# Side-chain swaps in an antibody against an RNA-binding S4 domain protein

The target was an RNA-binding S4 domain protein: MIKFKLEGEFIPLIQLLKATALVQSGGEAQTVVEDGLVKYNGTVDYRKRLKVRVGDVIDFMGQKITVI

The starting antibody Fv, with heavy (HC) and light (LC) chains each numbered sequentially: VH: QVQLVQSGAEVKKPGSSVKVSCKASGGSLRSHDISWVRQAPGQGLEYLGEVYVAYNVANYNKKFKGRVTITADKSTSTAYMELSSLRSEDTAVYYCARDSDKDPDSFVPFEYWGQGTMVTVSS VL: DVVMTQSPLSLPVTLGQPASISCRSSQSLLDRNGDTYLNWFQQRPGQSPRRLIYKVSDRDSGVPDRFSGSGSGTDFTLKISRVEAEDVGVYYCMQSLGEDDTFGQGTKLEIK

Backbone model:
């Protein structure tokens, strides 16, 4: 469980994956989203530039990020 | 109203580096991406990459990976693009642009544009 | 990379007549959540690009209603219902679904 403190209102999904070091590059971030490996609040989401907000839960292959 | 103001024109020699700045006024960049594109004389537009300003986290066009570095300073509302190992074919106008506020669910890029920075690479 | 192909590349138009610009992508721009990531830009001579339309058909603030976008999947169209002198410039489509954002080659609109 990773707790990510969000500055501002939202962060793009692919930037969140990089900022938490779950992926190593922007290309990897985009690929894992396109491949359906990321869940947004329990549901697979394919939007690389999805606005992620405080209270959201992102799940990458079983690793959960809680946005606070 | 957000305005993006870029640094001035530059003339560079091959093999050197250039760093272009893009400063926002009239709004905060803390929840925004700044994207970079370029346009060679008489040519179309080419995407270089983007940075999410609040966390200084960047993504790059794979064609430029290793030569381009895109960064941001949230405290000054300024983004930067640095291109290294310059070649004559890097001569272009370089633009920054900010994402849109118009979509509640997704970042949509390229709503607000800077004025452009001409970078000329000549021997 | 997603390849964006515009036609025509040069578009001479009589003032007051309609104009139509086609943009095709090498793969569908519909994401699996149902959003389509196709944008249109205008670049007047000597100016920065200006976004006209985002998400296929949504017009940006201040863009005249004579500009409209349509299409789906891989086939998209920008229409100008009545061309005015200020519409001269180069028009680009752009996709933002794929890994790297990519632009079409541009369509140069001229008054003949």
């Amino acid at each position: 469980m990773i707790k990510f403190k969000l500055e501002g209102e939202f962060i793009p999904l692919i930037q969140l994956l990089k900022a938490t070091a779950l992926v190593q590059s922007g290309g990897e971030a985009q690929t894992v989203v396109e491949d359906g490996l990321v869940k947004y609040n329990g549901t697979v989401d394919y939007r690389k530039r999805l606005k992620v907000r405080v209270g959201d839960v992102i799940d990458f292959m079983g690793q959960k990020i809680t946005v606070i | 109203q957000v305005q993006l103001v870029q640094s001035g024109a530059e003339v560079k020699k091959p093999g050197s580096s250039v760093k272009v700045s893009c400063k926002a006024s009239g709004g905060s960049l803390r929840s925004h991406d700044i994207s970079w594109v370029r346009q060679a004389p008489g040519q179309g537009l080419e995407y270089l990459g983007e940075v999410y300003v609040a966390y200084n986290v960047a993504n790059y066009n794979k064609k430029f990976k290793g030569r381009v570095t895109i960064t941001a300073d949230k405290s000054t509302s300024t983004a930067y693009m640095e291109l290294s190992s310059l070649r004559s074919e890097d001569t272009a106008v370089y633009y920054c642009a900010r994402d849109s506020d118009k979509d509640p669910d997704s970042f949509v890029p390229f709503e607000y544009w800077g004025q452009g920075t001409m970078v000329t690479v000549s021997s | 990379d997603v390849v964006m192909t515009q036609s025509p590349l040069s578009l001479p138009v009589t003032l007051g007549q309609p104009a139509s610009i086609s943009c095709r992508s090498s793969q569908s721009l519909l994401d699996r959540n149902g959003d389509t990531y196709l944008n249109w830009f205008q670049q007047r001579p000597g100016q920065s690009p200006r976004r006209l339309i985002y998400k296929v058909s949504d017009r940006d603030s201040g863009v005249p209603d004579r500009f409209s976008g349509s299409g789906s999947g891989t086939d998209f169209t920008l229409k100008i219902s009545r061309v005015e002198a200020e519409d001269v410039g180069v028009y680009y489509c752009m996709q933002s679904l794929g890994e790297d954002d990519t632009f079409g080659q541009g369509t140069k609109l001229e008054i003949k």

All structures and effects here were computed, not measured, with each effect resting on a structure prediction model's score for the interface.

## 1. An aspartate in CDR-L1

The first design swapped D to L at LC position 31 and ranked level with the start. The aspartate had only grazed target R47, and the leucine did little more against Y46 and R47. Nearby, LC N33 lost its hydrogen bond to the backbone of target Y46 at no evident cost. The start remained the working design.

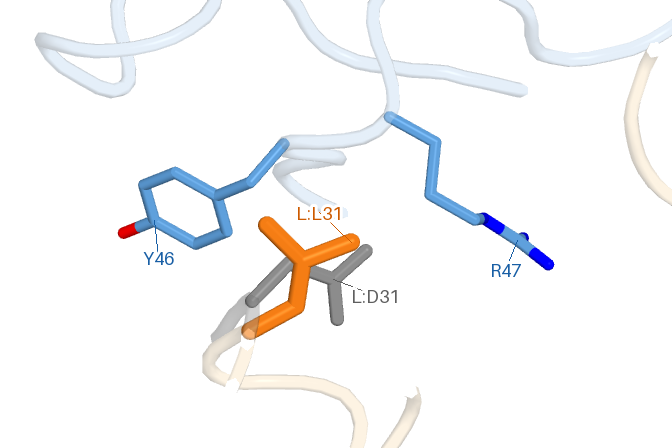
D to L at LC position 31 near target Y46 and R47, with the old side chain gray, the new one orange and target residues blue. Each close-up shows one of several predicted models, with close polar atoms joined by dashes; only those that persist from model to model count as bonds in the text.

## 2. Swaps across three loops

This design combined S to H at HC position 31, Y to N at HC position 55 and D to Y at LC position 31. The modelled interface deteriorated sharply, and the swaps were dropped.

HC S31 had hydrogen-bonded to the backbone of target E9. HC Y55 had lain against target F4, E7 and I11 while bonding to the backbone of K5 and E7. Asparagine cannot cover the surface of an aromatic ring, which may explain the loss, but the variant could not be placed reliably and no swap was isolated.

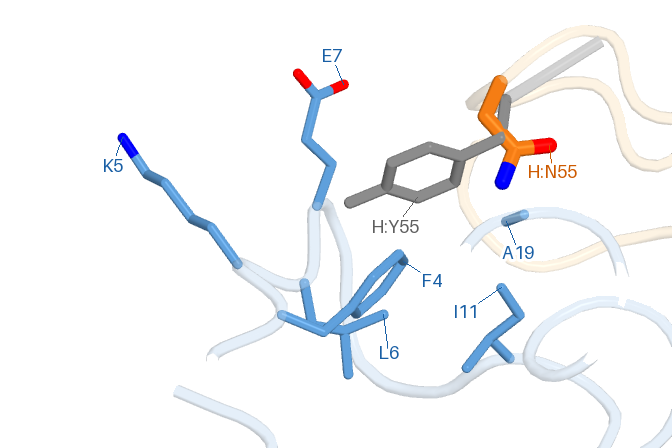
Y to N at HC position 55, overlaid on the earlier design's pose, with target F4, K5, E7 and I11.

## 3. Charges in the LC loops

Swapping R to K at LC position 32 and G to D at LC position 98 left the score essentially unchanged, and neither was kept. Lysine rested on target Y46 as arginine had. LC G98 had made a backbone hydrogen bond to target K48, whereas aspartate formed a salt bridge with it. The new carboxylate also approached target E34, so attraction and repulsion may have cancelled.

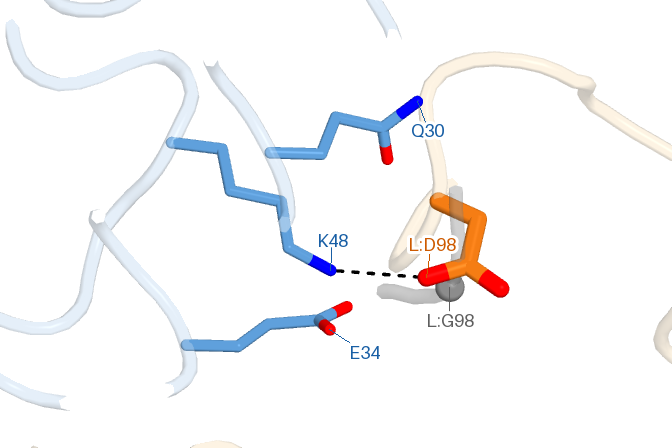
G to D at LC position 98, with target Q30, E34 and K48.

## 4. CDR-L1 and CDR-L3 together

R to Y at LC position 32, paired with E to A at LC position 99, gave a predicted loss and was discarded. Tyrosine still lay against target Y46 but carried no positive charge. Alanine gave up the glutamate's packing and backbone hydrogen bond with target Q30, and its backbone bonded to K48 instead. Either swap could have been responsible.

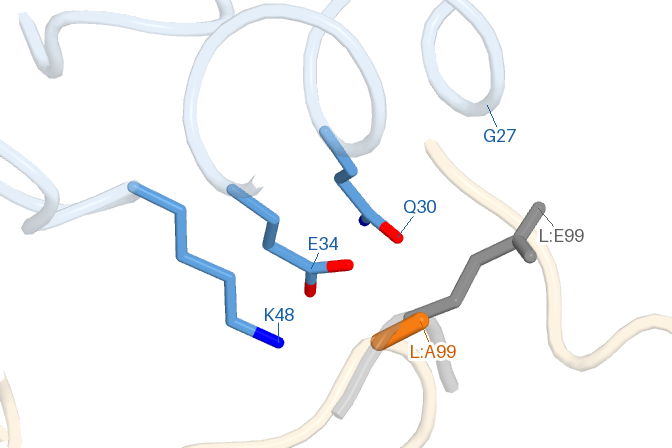
E to A at LC position 99, with target Q30, E34 and K48.

## 5. CDR-H1 and CDR-L3 together

With S to P at HC position 31, S to D at LC position 96 and D to I at LC position 101, the design ranked lower and was set aside.

Its binding geometry was uncertain, leaving only the old contacts as a guide. HC S31 had bonded to the backbone of target E9, while target R49 had been held by the LC S96 backbone and a salt bridge from LC D101. Isoleucine cannot form that bridge, and proline restricts loop shape, so there was more than one plausible cause.

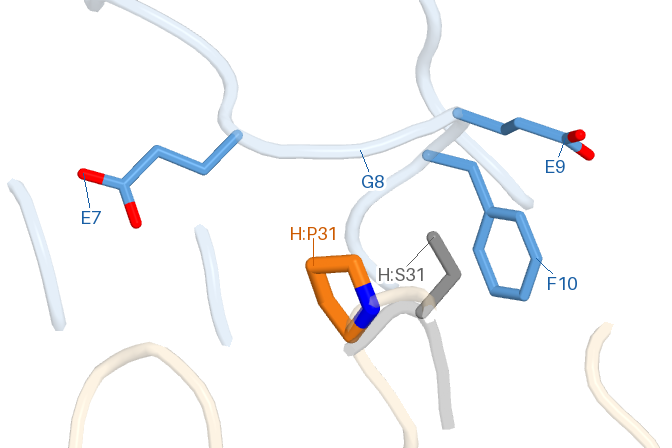
S to P at HC position 31, with target E7 through F10.

## 6. A serine in CDR-H3

S to F at HC position 106 made no appreciable difference to the score and was not retained. Despite its bulk, phenylalanine merely skimmed target R47, R49, L50 and K51, as serine had. A salt bridge appeared between LC D35 and target R47 without lifting the rank.

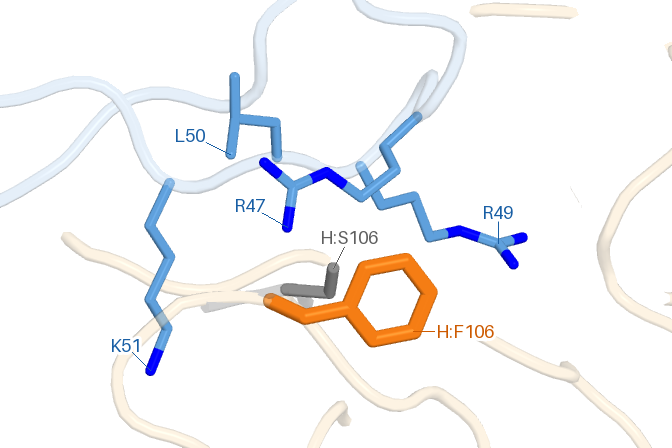
S to F at HC position 106, with target R47, R49, L50 and K51.

## 7. An arginine in CDR-L1

On its own, R to M at LC position 32 was predicted to impair binding, so arginine stayed. Methionine preserved the contact with target Y46, while LC N33 shifted its hydrogen bond from that residue's backbone to target D45. The lysine design had held level and the tyrosine design had fallen, which suggests that positive charge helped here, although both carried a second swap.

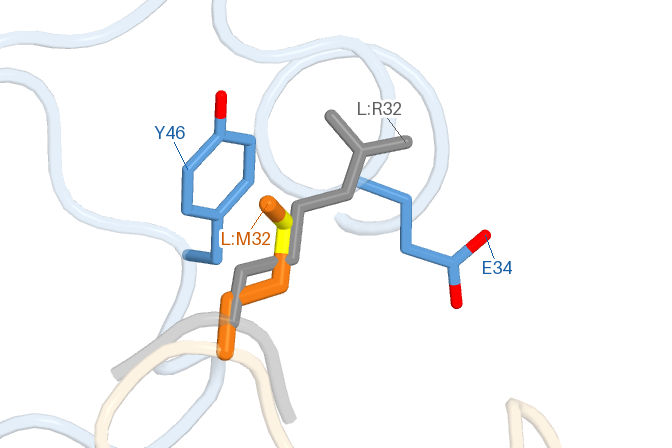
R to M at LC position 32, with target E34 and Y46.

## 8. An arginine in CDR-H1

The design with R to Y at HC position 30 scored about the same as the working design and did not replace it. Arginine's salt bridge to target E7 gave way to a hydrogen bond with the E7 backbone and packing against E7 and G8, while HC V57 lost touch with target A19. The new contacts apparently made up for the old.

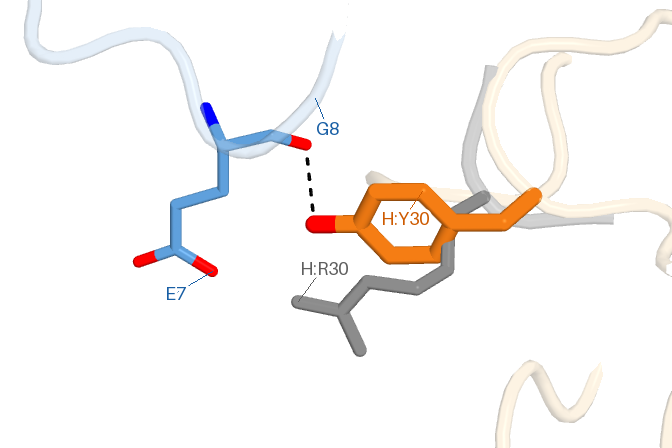
R to Y at HC position 30, with target E7 and G8.

## 9. CDR-H1 and CDR-H3 together

The next design swapped D to L at HC position 33 and P to I at HC position 109. The modelled interface improved, and this became the working design.

Aspartate had hardly reached target P12 and Q15, but leucine settled against P12, whose nonpolar ring suits a hydrocarbon neighbour better than a carboxylate. Isoleucine lay against target R49, as proline had. The new P12 contact is a plausible source of the gain, but the swaps were not tested separately.

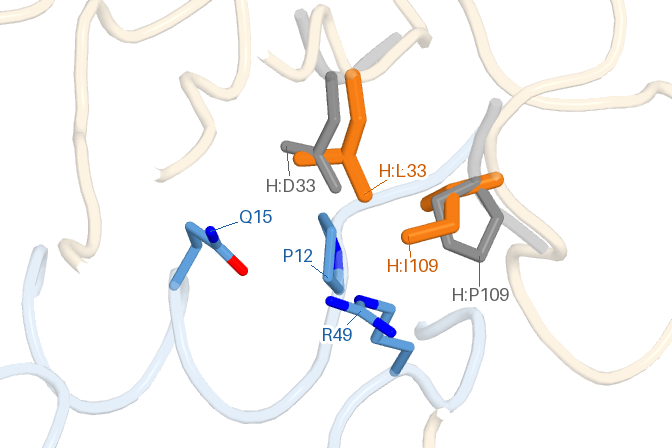
D to L at HC position 33 and P to I at HC position 109, with target P12, Q15 and R49.

## 10. CDR-H1 and both third loops

S to N at HC position 31, E to D at HC position 111 and L to F at LC position 97 together brought a predicted gain, and all were carried forward.

The contacts did not explain it. Asparagine, like serine, bonded to the backbone of target E9 and rested on F10. Neither acid at HC position 111 had a lasting target contact, and LC position 97 lost its faint touch on target K48. Target E7 even lost its salt bridges to HC R30 and K74 and its packing with HC Y55.

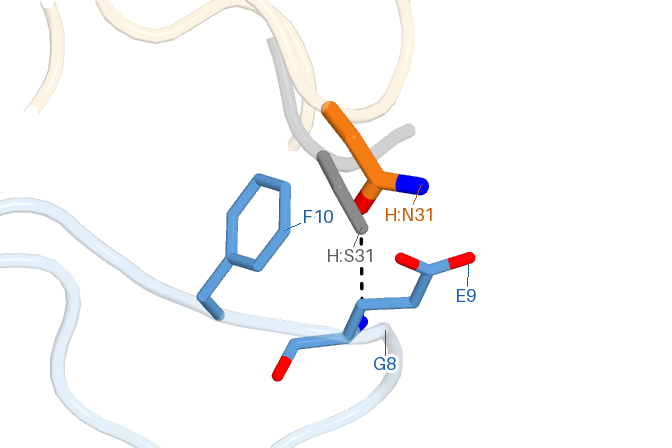
S to N at HC position 31, with target G8, E9 and F10.

## 11. A leucine in CDR-L1

L to F at LC position 29 was superior by the score and joined the working design. Neither residue engaged the target consistently, but nearby LC N33 gained a hydrogen bond to target D45 and stopped leaning on R47. The larger ring may have adjusted the loop's shape. The D45 bond alone is a weak explanation, since it also appeared in the lower-ranking design 7.

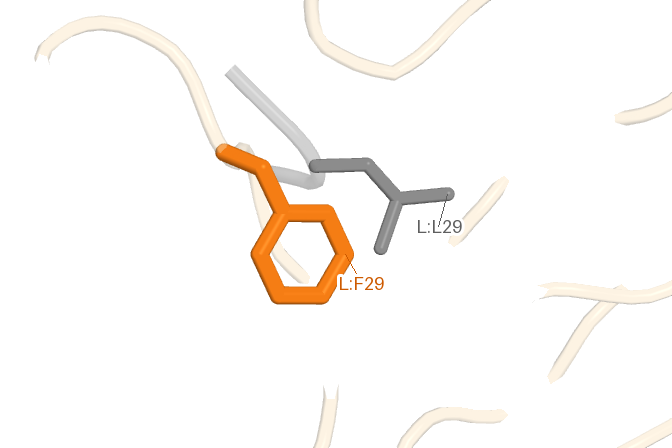
L to F at LC position 29, with no target residue near enough to be drawn.

## 12. Charges in CDR-H1 and CDR-H2

This design introduced N to R at HC position 31, Y to E at HC position 52 and Y to R at HC position 55. It ranked far lower and was rejected.

No dependable pose emerged. Previously, HC N31 had touched target F10, HC Y52 had covered target I11, P12 and Q15, and HC Y55 had covered target F4, L6 and I11. Both tyrosines had also bonded to the target backbone. Charged side chains probably suited this largely nonpolar patch poorly, because burying a charge strips it of water.

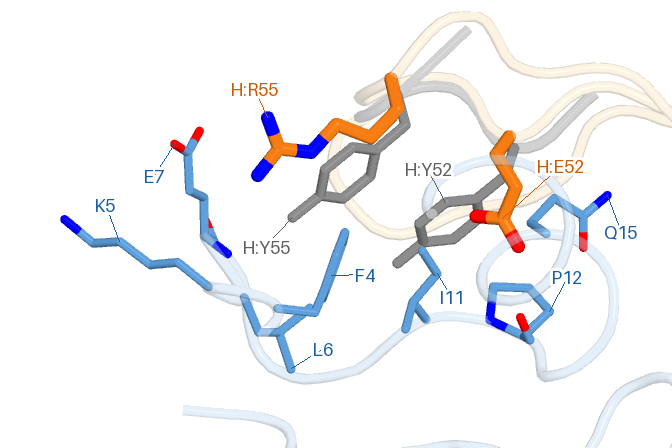
Y to E at HC position 52 and Y to R at HC position 55, overlaid on the earlier design's pose, with target F4, L6, I11, P12 and Q15.

## 13. CDR-H3 and CDR-L1 together

After S to T at HC position 106, I to V at HC position 109 and Y to A at LC position 37, the score held steady, and the working design stood.

Threonine gained packing against target R47 while alanine lost the tyrosine's contact with it, perhaps an even trade. Valine still reached target R49, which gained a hydrogen bond from LC S96. Contacts from HC N59 to target G26 and from LC N33 to target D45 disappeared.

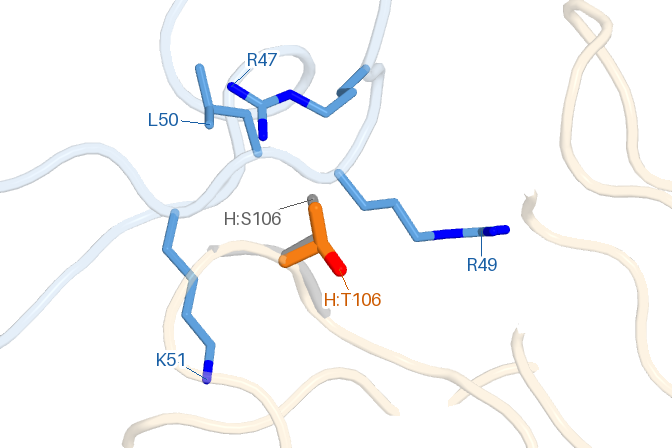
S to T at HC position 106, with target R47, R49, L50 and K51.

## 14. A glutamate in CDR-H2

The single swap E to Y at HC position 50 was inferior by the score and was not kept. A salt bridge to target R49 was exchanged for a hydrogen bond to Q15. HC L33, Y52 and V57 also lost their packing against target P12, Q15 and K18, respectively, suggesting that the ring disturbed its neighbours. New contacts from HC N31 to target E9 and LC N33 to target R47 did not compensate.

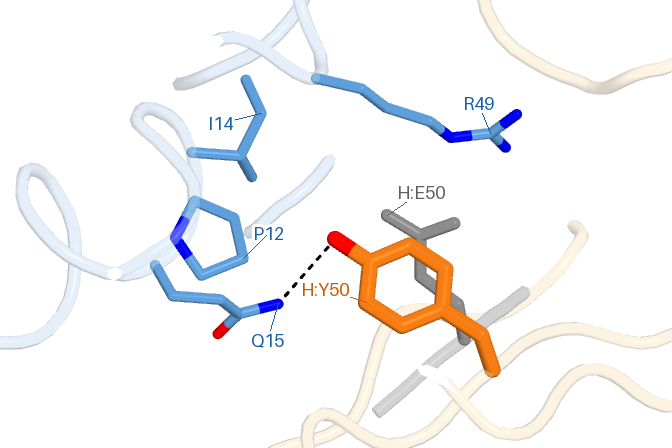
E to Y at HC position 50, with target P12, Q15 and R49.

## 15. Shorter side chains in CDR-H2 and CDR-L3

E to D at HC position 50, Y to N at HC position 52 and E to D at LC position 99 produced a large predicted loss, and none was adopted.

HC D50 kept the salt bridge to target R49, but HC N52 retained only the P12 contact, giving up target F10, I11 and Q15. LC D99 lost the glutamate's hold on target T31 while remaining near the like-charged E34, and LC N33 lost its bonds to target V44 and D45. Preserving charge was evidently not enough, though the loss cannot be assigned to one swap.

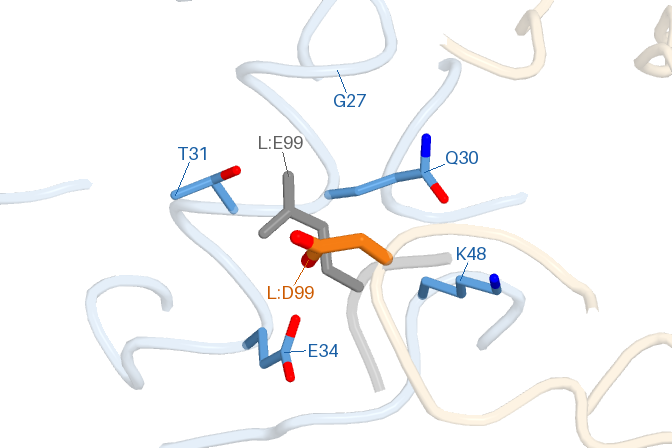
E to D at LC position 99, with target Q30, T31, E34 and K48.

## What the predictions favored

Design 11 was the best overall and ranked far higher than the start: VH: QVQLVQSGAEVKKPGSSVKVSCKASGGSLRNHLISWVRQAPGQGLEYLGEVYVAYNVANYNKKFKGRVTITADKSTSTAYMELSSLRSEDTAVYYCARDSDKDPDSFVIFDYWGQGTMVTVSS VL: DVVMTQSPLSLPVTLGQPASISCRSSQSFLDRNGDTYLNWFQQRPGQSPRRLIYKVSDRDSGVPDRFSGSGSGTDFTLKISRVEAEDVGVYYCMQSFGEDDTFGQGTKLEIK

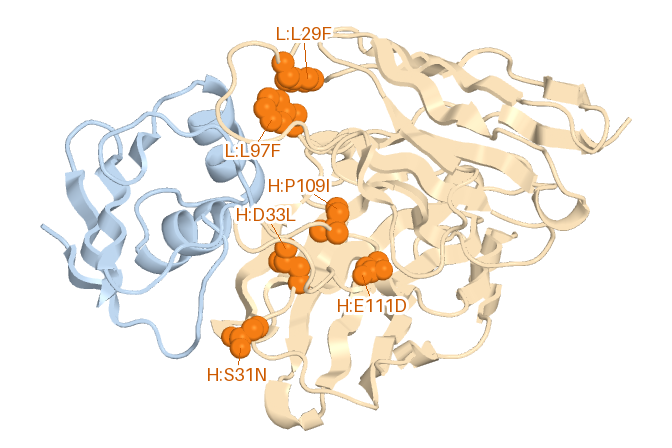
The final complex, with the target pale blue, the binder pale orange and side chains that differ from the start as orange spheres.

Its new residues were HC N31, L33, I109 and D111, and LC F29 and F97. The last three made no stable target contact, so part of the predicted gain seemed indirect.

On the target's largely nonpolar stretch from F4 to P12, the predictions favored tyrosines at HC positions 52 and 55, which combined ring packing with hydrogen bonds to the backbone. HC L33 added nonpolar contact there. HC F107, which was never varied, spanned from this patch to target R49 and K51.

Around target K48 and R49, they favored acids at HC position 50 and LC position 101, with a nonpolar side chain at HC position 109. Elsewhere, the preferred designs kept a positive residue at LC position 32 beside target Y46, and a glutamate at LC position 99 to reach target Q30 and T31.

The predictions argued against small polar or charged replacements for the two tyrosines, against removing the acids that paired with target R49, and against neutralizing LC position 32, although much of that evidence came from combined swaps. Hydrophobic swaps at the lightly engaged LC position 31 and HC position 106 brought no predicted benefit.